Shaping a minibinder for the FF domain of ZK1098.1

The surface this binder covers combines a loop with a helical patch of hydrophobic and charged side chains. It belongs to the FF domain of the WW domain-containing protein ZK1098.1, from Caenorhabditis elegans.

Target sequence: RDKEKKEEDRKRDIAAFSHVLQSMEQITYKTTWAQAQRILYENPQFAERKDLHFMDKEDALTVFEDHIKQ

Starting minibinder, 91 residues: SELERRAALQRLRVARAKVQMESLQDQIEQLRKEIKQGGGGGNEKEKEKSIKEKKKQIKEKKARLKKLKKVLPILQAELAEAEAAVAAAAQ

Predicted complex (target, then binder):
Amino acid sequence: RDKEKKEEDRKRDIAAFSHVLQSMEQITYKTTWAQAQRILYENPQFAERKDLHFMDKEDALTVFEDHIKQ
Amino acid sequence: SELERRAALQRLRVARAKVQMESLQDQIEQLRKEIKQGGGGGNEKEKEKSIKEKKKQIKEKKARLKKLKKVLPILQAELAEAEAAVAAAAQ
């Protein structure tokens, strides 16, 4: 039960983070992870999403990497 | 450009290694705090088993951290080469 809820939360966080990145024109393939984090903390849409702040950092980096490759 | 893409990928490899090292350090610290609090479980035998398992996890995570400490400078050198190539092409 708890494992299924945690996995659903992980998948939801991944999809939500990907959506936030897609809405941000400032993030391009030239943007570093450090620059992206700074831009994200200044963005109200991310700053309001506490669930994304506690997201697994390796998952977040993977989502960012996939976004940059597009 | 292809050079810029390679540099961007190397920057991600360095970032991932750093994130993994930070996570391992945090996990080791959390396990140490749990051991100081007596581990888990109710009776003495369950507490001893819990502490032994946490110490095993710390040892395993320290080994992984040691490997990442060796890999990180290699990745940073590869990044420096990729960035130098981008700078050279820009001139």
């Amino acid at each position: 039960r708890d494992k299924e809820k945690k996995e659903e939360d992980r998948k939801r966080d991944i999809a939500a983070f990907s959506h936030v990145l897609q809405s941000m024109e400032q993030i391009t393939y030239k943007t570093t992870w450090a620059q992206a984090q700074r831009i994200l903390y200044e963005n109200p849409q991310f700053a309001e999403r506490k669930d994304l702040h506690f997201m697994d950092k390796e998952d977040a980096l993977t989502v960012f990497e996939d976004h940059i490759k597009q | 450009s292809e050079l810029e893409r390679r540099a961007a990928l190397q920057r991600l490899r360095v970032a991932r290694a750093k994130v993994q090292m930070e996570s391992l350090q945090d996990q080791i610290e959390q396990l140490r705090k749990e051991i100081k609090q007596g581990g888990g479980g109710g009776n003495e035998k369950e507490k001893e088993k819990s502490i032994k398992e946490k110490k095993k996890q710390i040892k395993e995570k320290k080994a992984r951290l040691k490997k990442l400490k060796k890999v990180l400078p290699i990745l940073q050198a590869e990044l420096a080469e990729a960035e130098a190539a981008v700078a050279a092409a820009a001139q």

All structures and outcomes here are computed, so experiments might tell a different story. Each step mutates the baseline, meaning the best design so far.

Q: The starting design has no reliably modelled placement on the target, so its Gln20, in the first helix, has no known partner. What does Q20S do?

A: The design ranks higher and becomes the baseline. Ser20 hydrogen bonds to target Glu58, suggesting that a short polar side chain fits where a longer one does not.

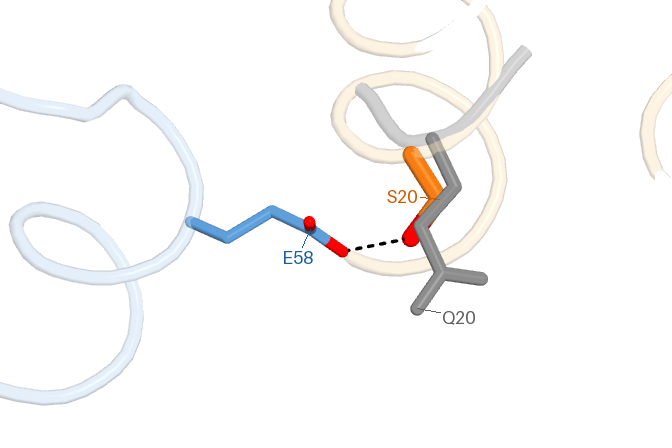
Q20S beside target Glu58, with the old side chain gray, the new one orange and the target residue blue. Dashes in these pictures mark polar contacts in a single prediction; the discussion ignores those that don't recur across predictions.

Q: Binder Glu4 and Arg11 graze target Tyr29 and Thr32, respectively. Binder Arg16 engages target Glu58, Leu61, Thr62 and Glu65, and Ser20 bonds to that same Glu58. What about E4W/R11Q/R16Y/S20H?

A: The calculation strongly disfavors it, and the binder can no longer be placed reliably. Losing Arg16's salt bridge to Glu65 or the small Ser20 could be responsible.

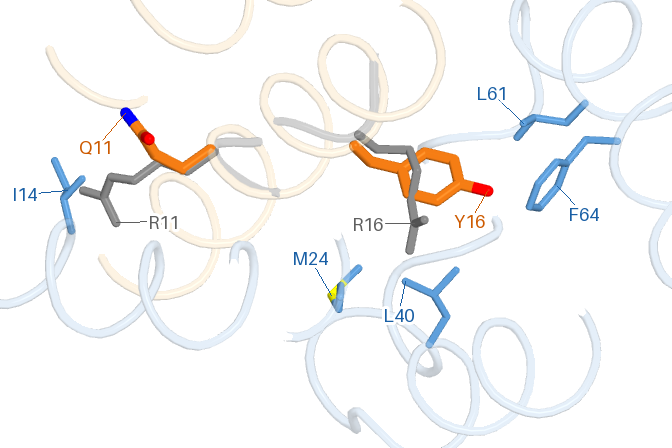
R16Y and R11Q, with the old binder overlaid on the new pose, near target Met24, Leu61 and Phe64.

Q: Binder Arg5, Ala8 and the loop residue Asn43 make no lasting contact with the target. How does R5H/A8S/N43S fare?

A: It ranks lower. His5 rests against target Tyr29 and Ser8 bonds to that residue's backbone, while binder Ala15 loses target Leu61. The added contacts may not repay the lost hydrophobic packing.

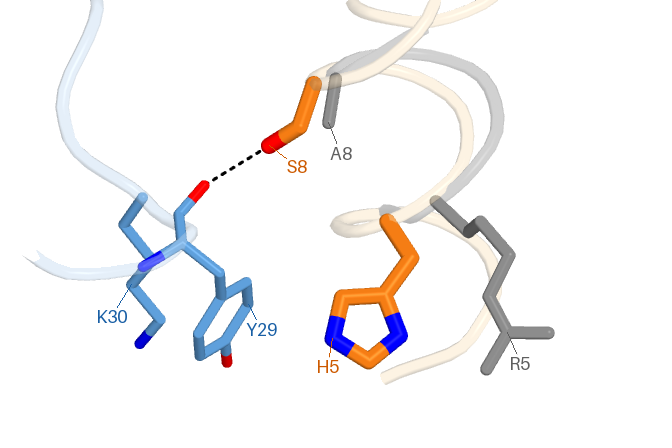
A8S and R5H near target Tyr29 and Lys30.

Q: Among the residues replaced in A8S/S20M/Q25R/E29P, only Ser20 holds the target, at Glu58. What happens?

A: Predicted affinity is much lower, with no dependable binding mode. Methionine cannot reproduce serine's hydrogen bond, and proline may disrupt the first helix, but this step cannot separate the two.

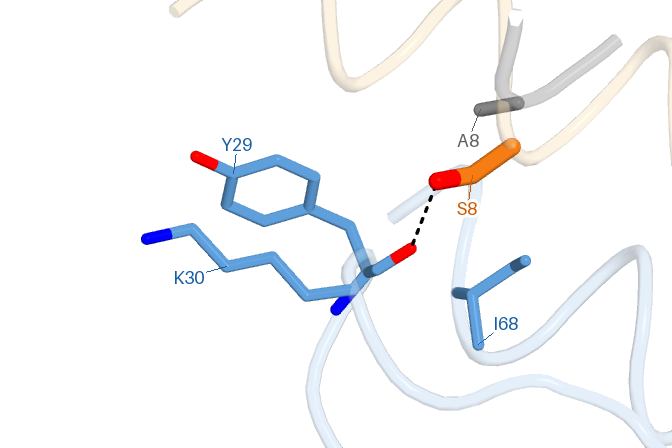
A8S near target Tyr29, Lys30 and Ile68.

Q: And R5H/R11H/R13K/K47R? Of these binder residues, only Arg11 reaches the target, brushing Thr32.

A: This design ranks far higher, and all four mutations enter the baseline. His5 lies against target Tyr29 and Ile68 and bonds to the Tyr29 backbone, while His11 settles onto target Thr32. Binder Ser1 gains a backbone hydrogen bond to Tyr29, and binder Glu4 and Ala8 meet target Lys30. The compact histidines may let the helix sit closer to the loop, although R5H also appeared in a losing combination and cannot take sole credit.

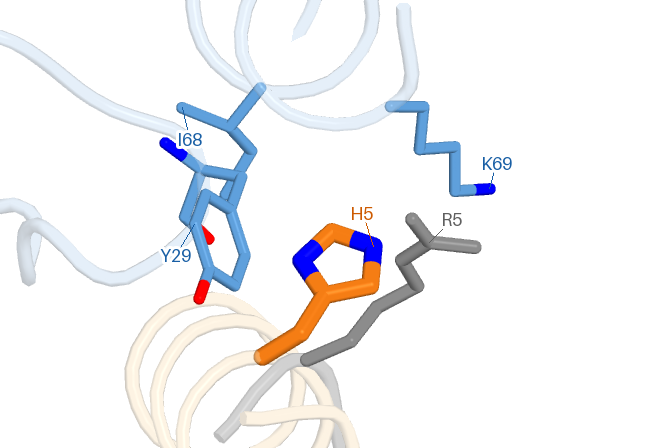
R5H, with the old binder overlaid on the new pose, near target Tyr29, Ile68 and Lys69.

Q: Binder Ser1 and His5 now hold target Tyr29, while Arg16 and Ser20 pair with target Glu65 and Glu58. What follows from S1Y/H5F/R16V/S20R?

A: By the model, the result is far less likely to bind. No trustworthy placement remains, plausibly because polar contacts at both ends of the interface are disturbed together.

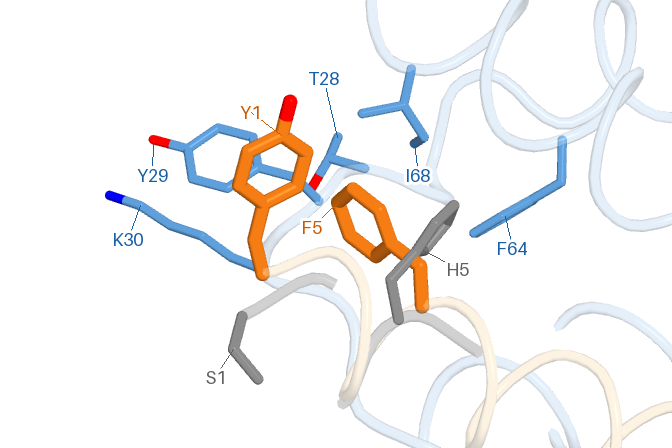
H5F and S1Y, with the old binder overlaid on the new pose, near target Tyr29, Lys30 and Ile68.

Q: Binder Glu4 forms a salt bridge with target Lys30. What does E4T do alone?

A: It is predicted to be very harmful. Thr4 still touches Lys30 but has no charge to pair with it, and binder Leu12 shifts from target Phe64 and Ile68 toward Leu61. The salt bridge may help position the whole helix.

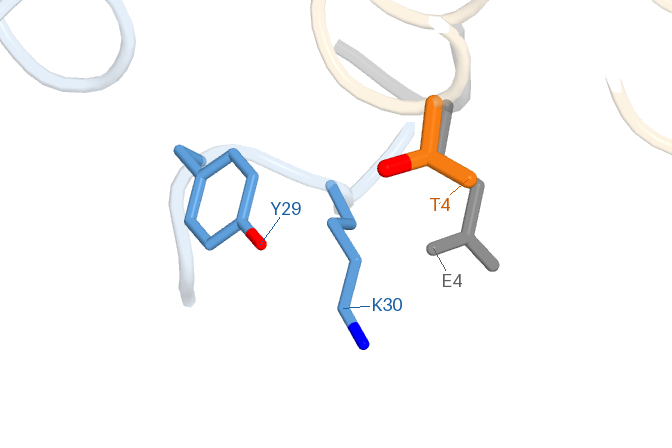
E4T near target Tyr29 and Lys30.

Q: Binder Ala8 sits against target Lys30, while Arg47 and Glu81, in the binder's second helix, have no regular target partner. How about A8T/R47K/E81A?

A: The calculation disfavors it. Thr8 bonds to the backbone of target Tyr29 and Lys30 and reaches Ile68, but binder Leu9 loses Ile68 and binder Val19 loses target Lys57. The branched threonine may nudge the helix out of position.

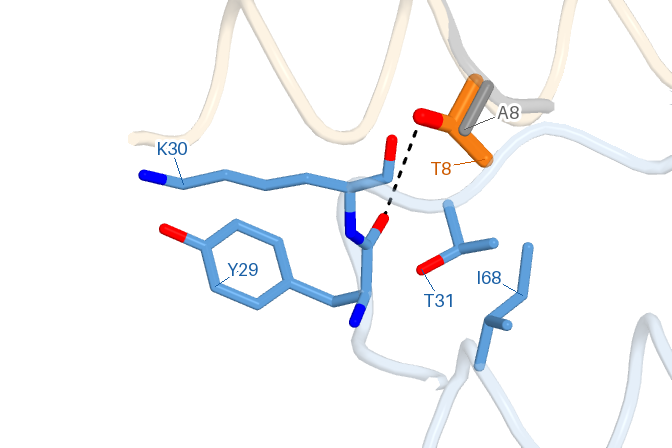
A8T among target Tyr29, Lys30, Thr31 and Ile68.

Q: Binder Glu4 and Ala8 both contact target Lys30, and Met21 lies outside the interface. What comes of E4D/A8S/M21I?

A: Predicted affinity is about the same, and the baseline stays. Asp4 keeps the salt bridge and Ser8 bonds to the backbone of target Tyr29. Binder His5 loses its hold on Tyr29 and Ile68, perhaps offset by gains at target Glu58 and Leu61.

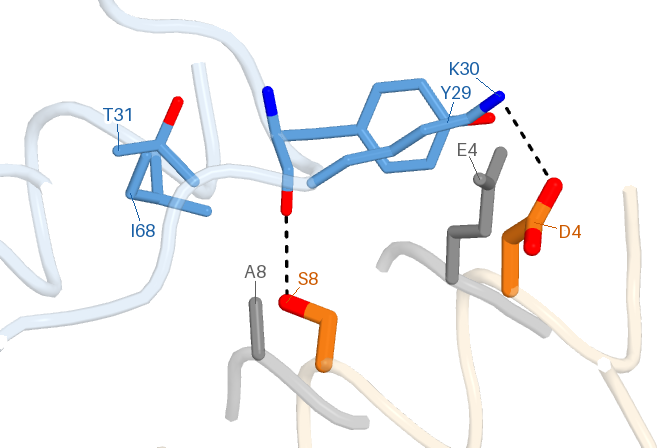
A8S and E4D near target Tyr29, Lys30, Thr31 and Ile68.

Q: Binder Leu12 nestles among target Trp33, Phe64, Glu65 and Ile68, flanked by His5 at target Tyr29 and Arg16 at target Glu65. What does H5S/L12H/R16H do?

A: It ranks far lower, and the model finds no convincing complex. A polar histidine probably suits Leu12's largely hydrophobic site poorly, and at position 16 it lacks arginine's reach and dependable charge.

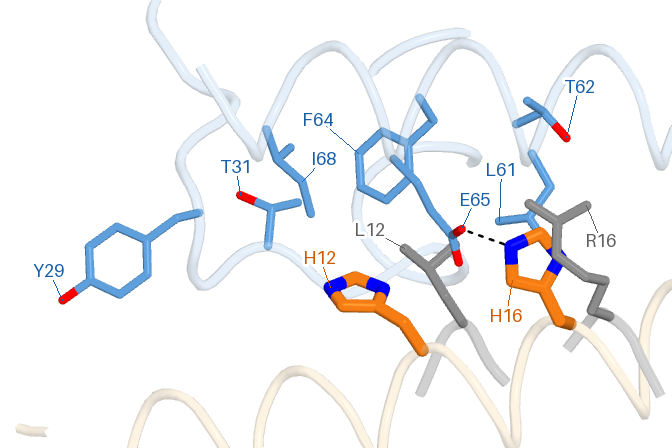
L12H and R16H near target Leu61, Thr62, Phe64, Glu65 and Ile68.

Q: What if E4F replaces the acidic partner of target Lys30 with an aromatic ring?

A: Predicted affinity is lower. Phe4 leans on target Tyr29 and Lys30, but the salt bridge disappears, as do the hydrogen bonds from binder Ser1 and His5 to Tyr29. Ring packing seems only a partial substitute for charge.

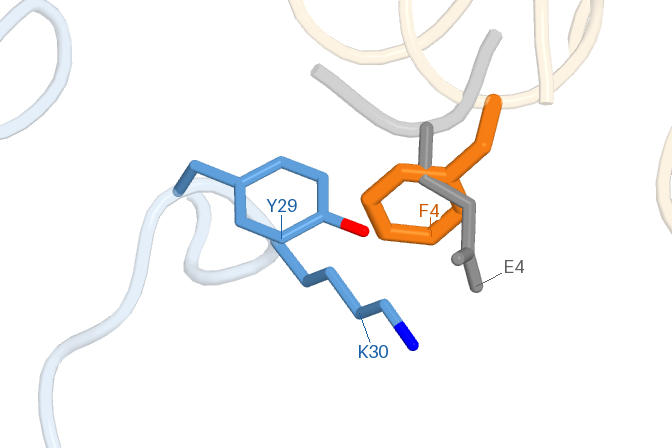
E4F near target Tyr29 and Lys30.

Q: Binder Glu4, His5 and His11 meet the target loop at Lys30, Tyr29 and Thr32, respectively. How does E4Y/H5V/H11N compare?

A: It is strongly disfavored by the calculation. Tyr4 touches Tyr29 and Lys30, and Asn11 keeps Thr32, but Val5 only skims Tyr29. Losing both the salt bridge and His5's hydrogen bond is a likely cause.

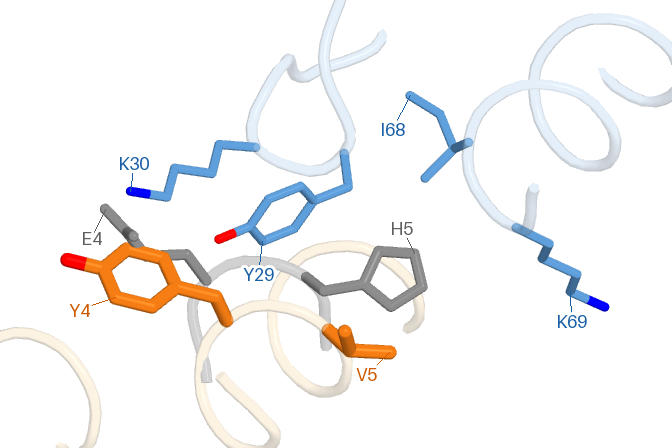
H5V and E4Y near target Tyr29, Lys30, Ile68 and Lys69.

Q: On its own, E4D shortens the side chain paired with target Lys30. Does length matter?

A: The mutation is predicted to be harmless, ranking about level, and is not kept. Asp4 retains the salt bridge, while hydrogen bonds are lost at target Tyr29 and gained at target Glu58. Charge appears to matter more here than length.

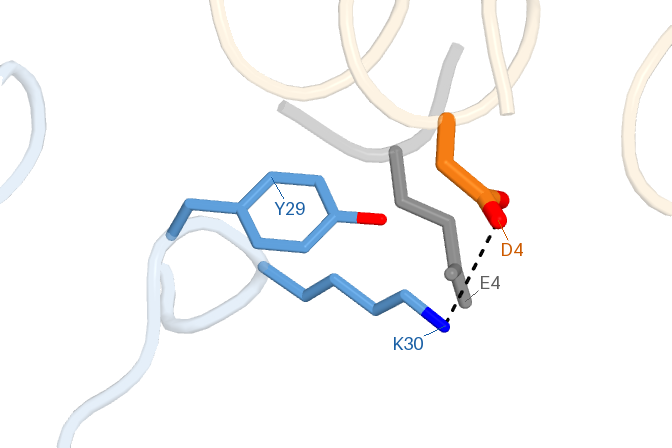
E4D near target Tyr29 and Lys30.

Q: Binder Leu9 lies against target Ile68 and Lys69, while binder Gln10 and Leu79 have no persistent target contact. What does L9D/Q10E/L79V bring?

A: It ranks higher and becomes the baseline. Asp9 only brushes Lys69. Binder Glu4 gains a hydrogen bond to target Tyr29 as His5 loses its own, and binder Ala15 regains target Leu61. Extra negative charge near Lys69 may help, but the contacts do not clearly explain the gain.

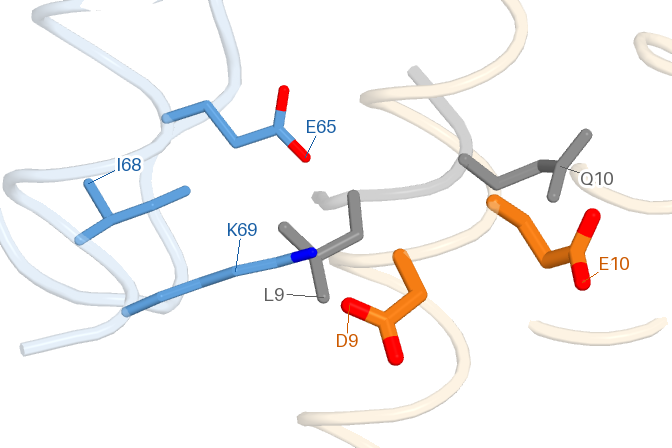
L9D and Q10E near target Glu65, Ile68 and Lys69.

That design is the best overall, carrying R5H/L9D/Q10E/R11H/R13K/Q20S/K47R/L79V. It ranks far higher than the start, and its interface is predicted with moderate confidence.

Final sequence: SELEHRAADEHLKVARAKVSMESLQDQIEQLRKEIKQGGGGGNEKEREKSIKEKKKQIKEKKARLKKLKKVLPILQAEVAEAEAAVAAAAQ

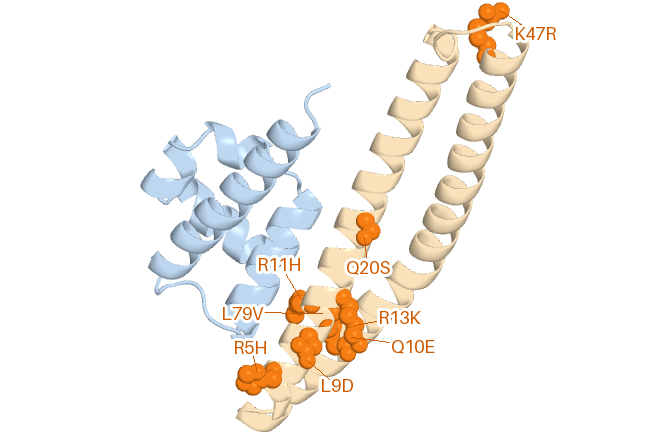
The final complex, with the target pale blue, the binder pale orange and side chains that differ from the start as orange spheres.

For this target, the predictions favor a single helix spanning the loop and the helical patch. At the loop, they favor an acid at binder position 4 to pair with target Lys30, with histidines at 5 and 11 against target Tyr29 and Thr32. In the middle, hydrophobic binder residues supply the packing: Leu12 on target Phe64 and Ile68, Ala15 on Trp33 and Leu61, and Val19 on Lys57, Glu58 and Leu61. Binder Arg16 offers a long, positive side chain to target Glu65 and Thr62, and Ser20 a small hydrogen bond donor to target Glu58.

The evidence is most direct at positions 4 and 20, which were mutated alone. The predictions argue against removing the charge at 4 and, less directly, against bulky residues at 20, replacing Leu12 or Arg16, and adding hydrogen bonds at the expense of existing packing.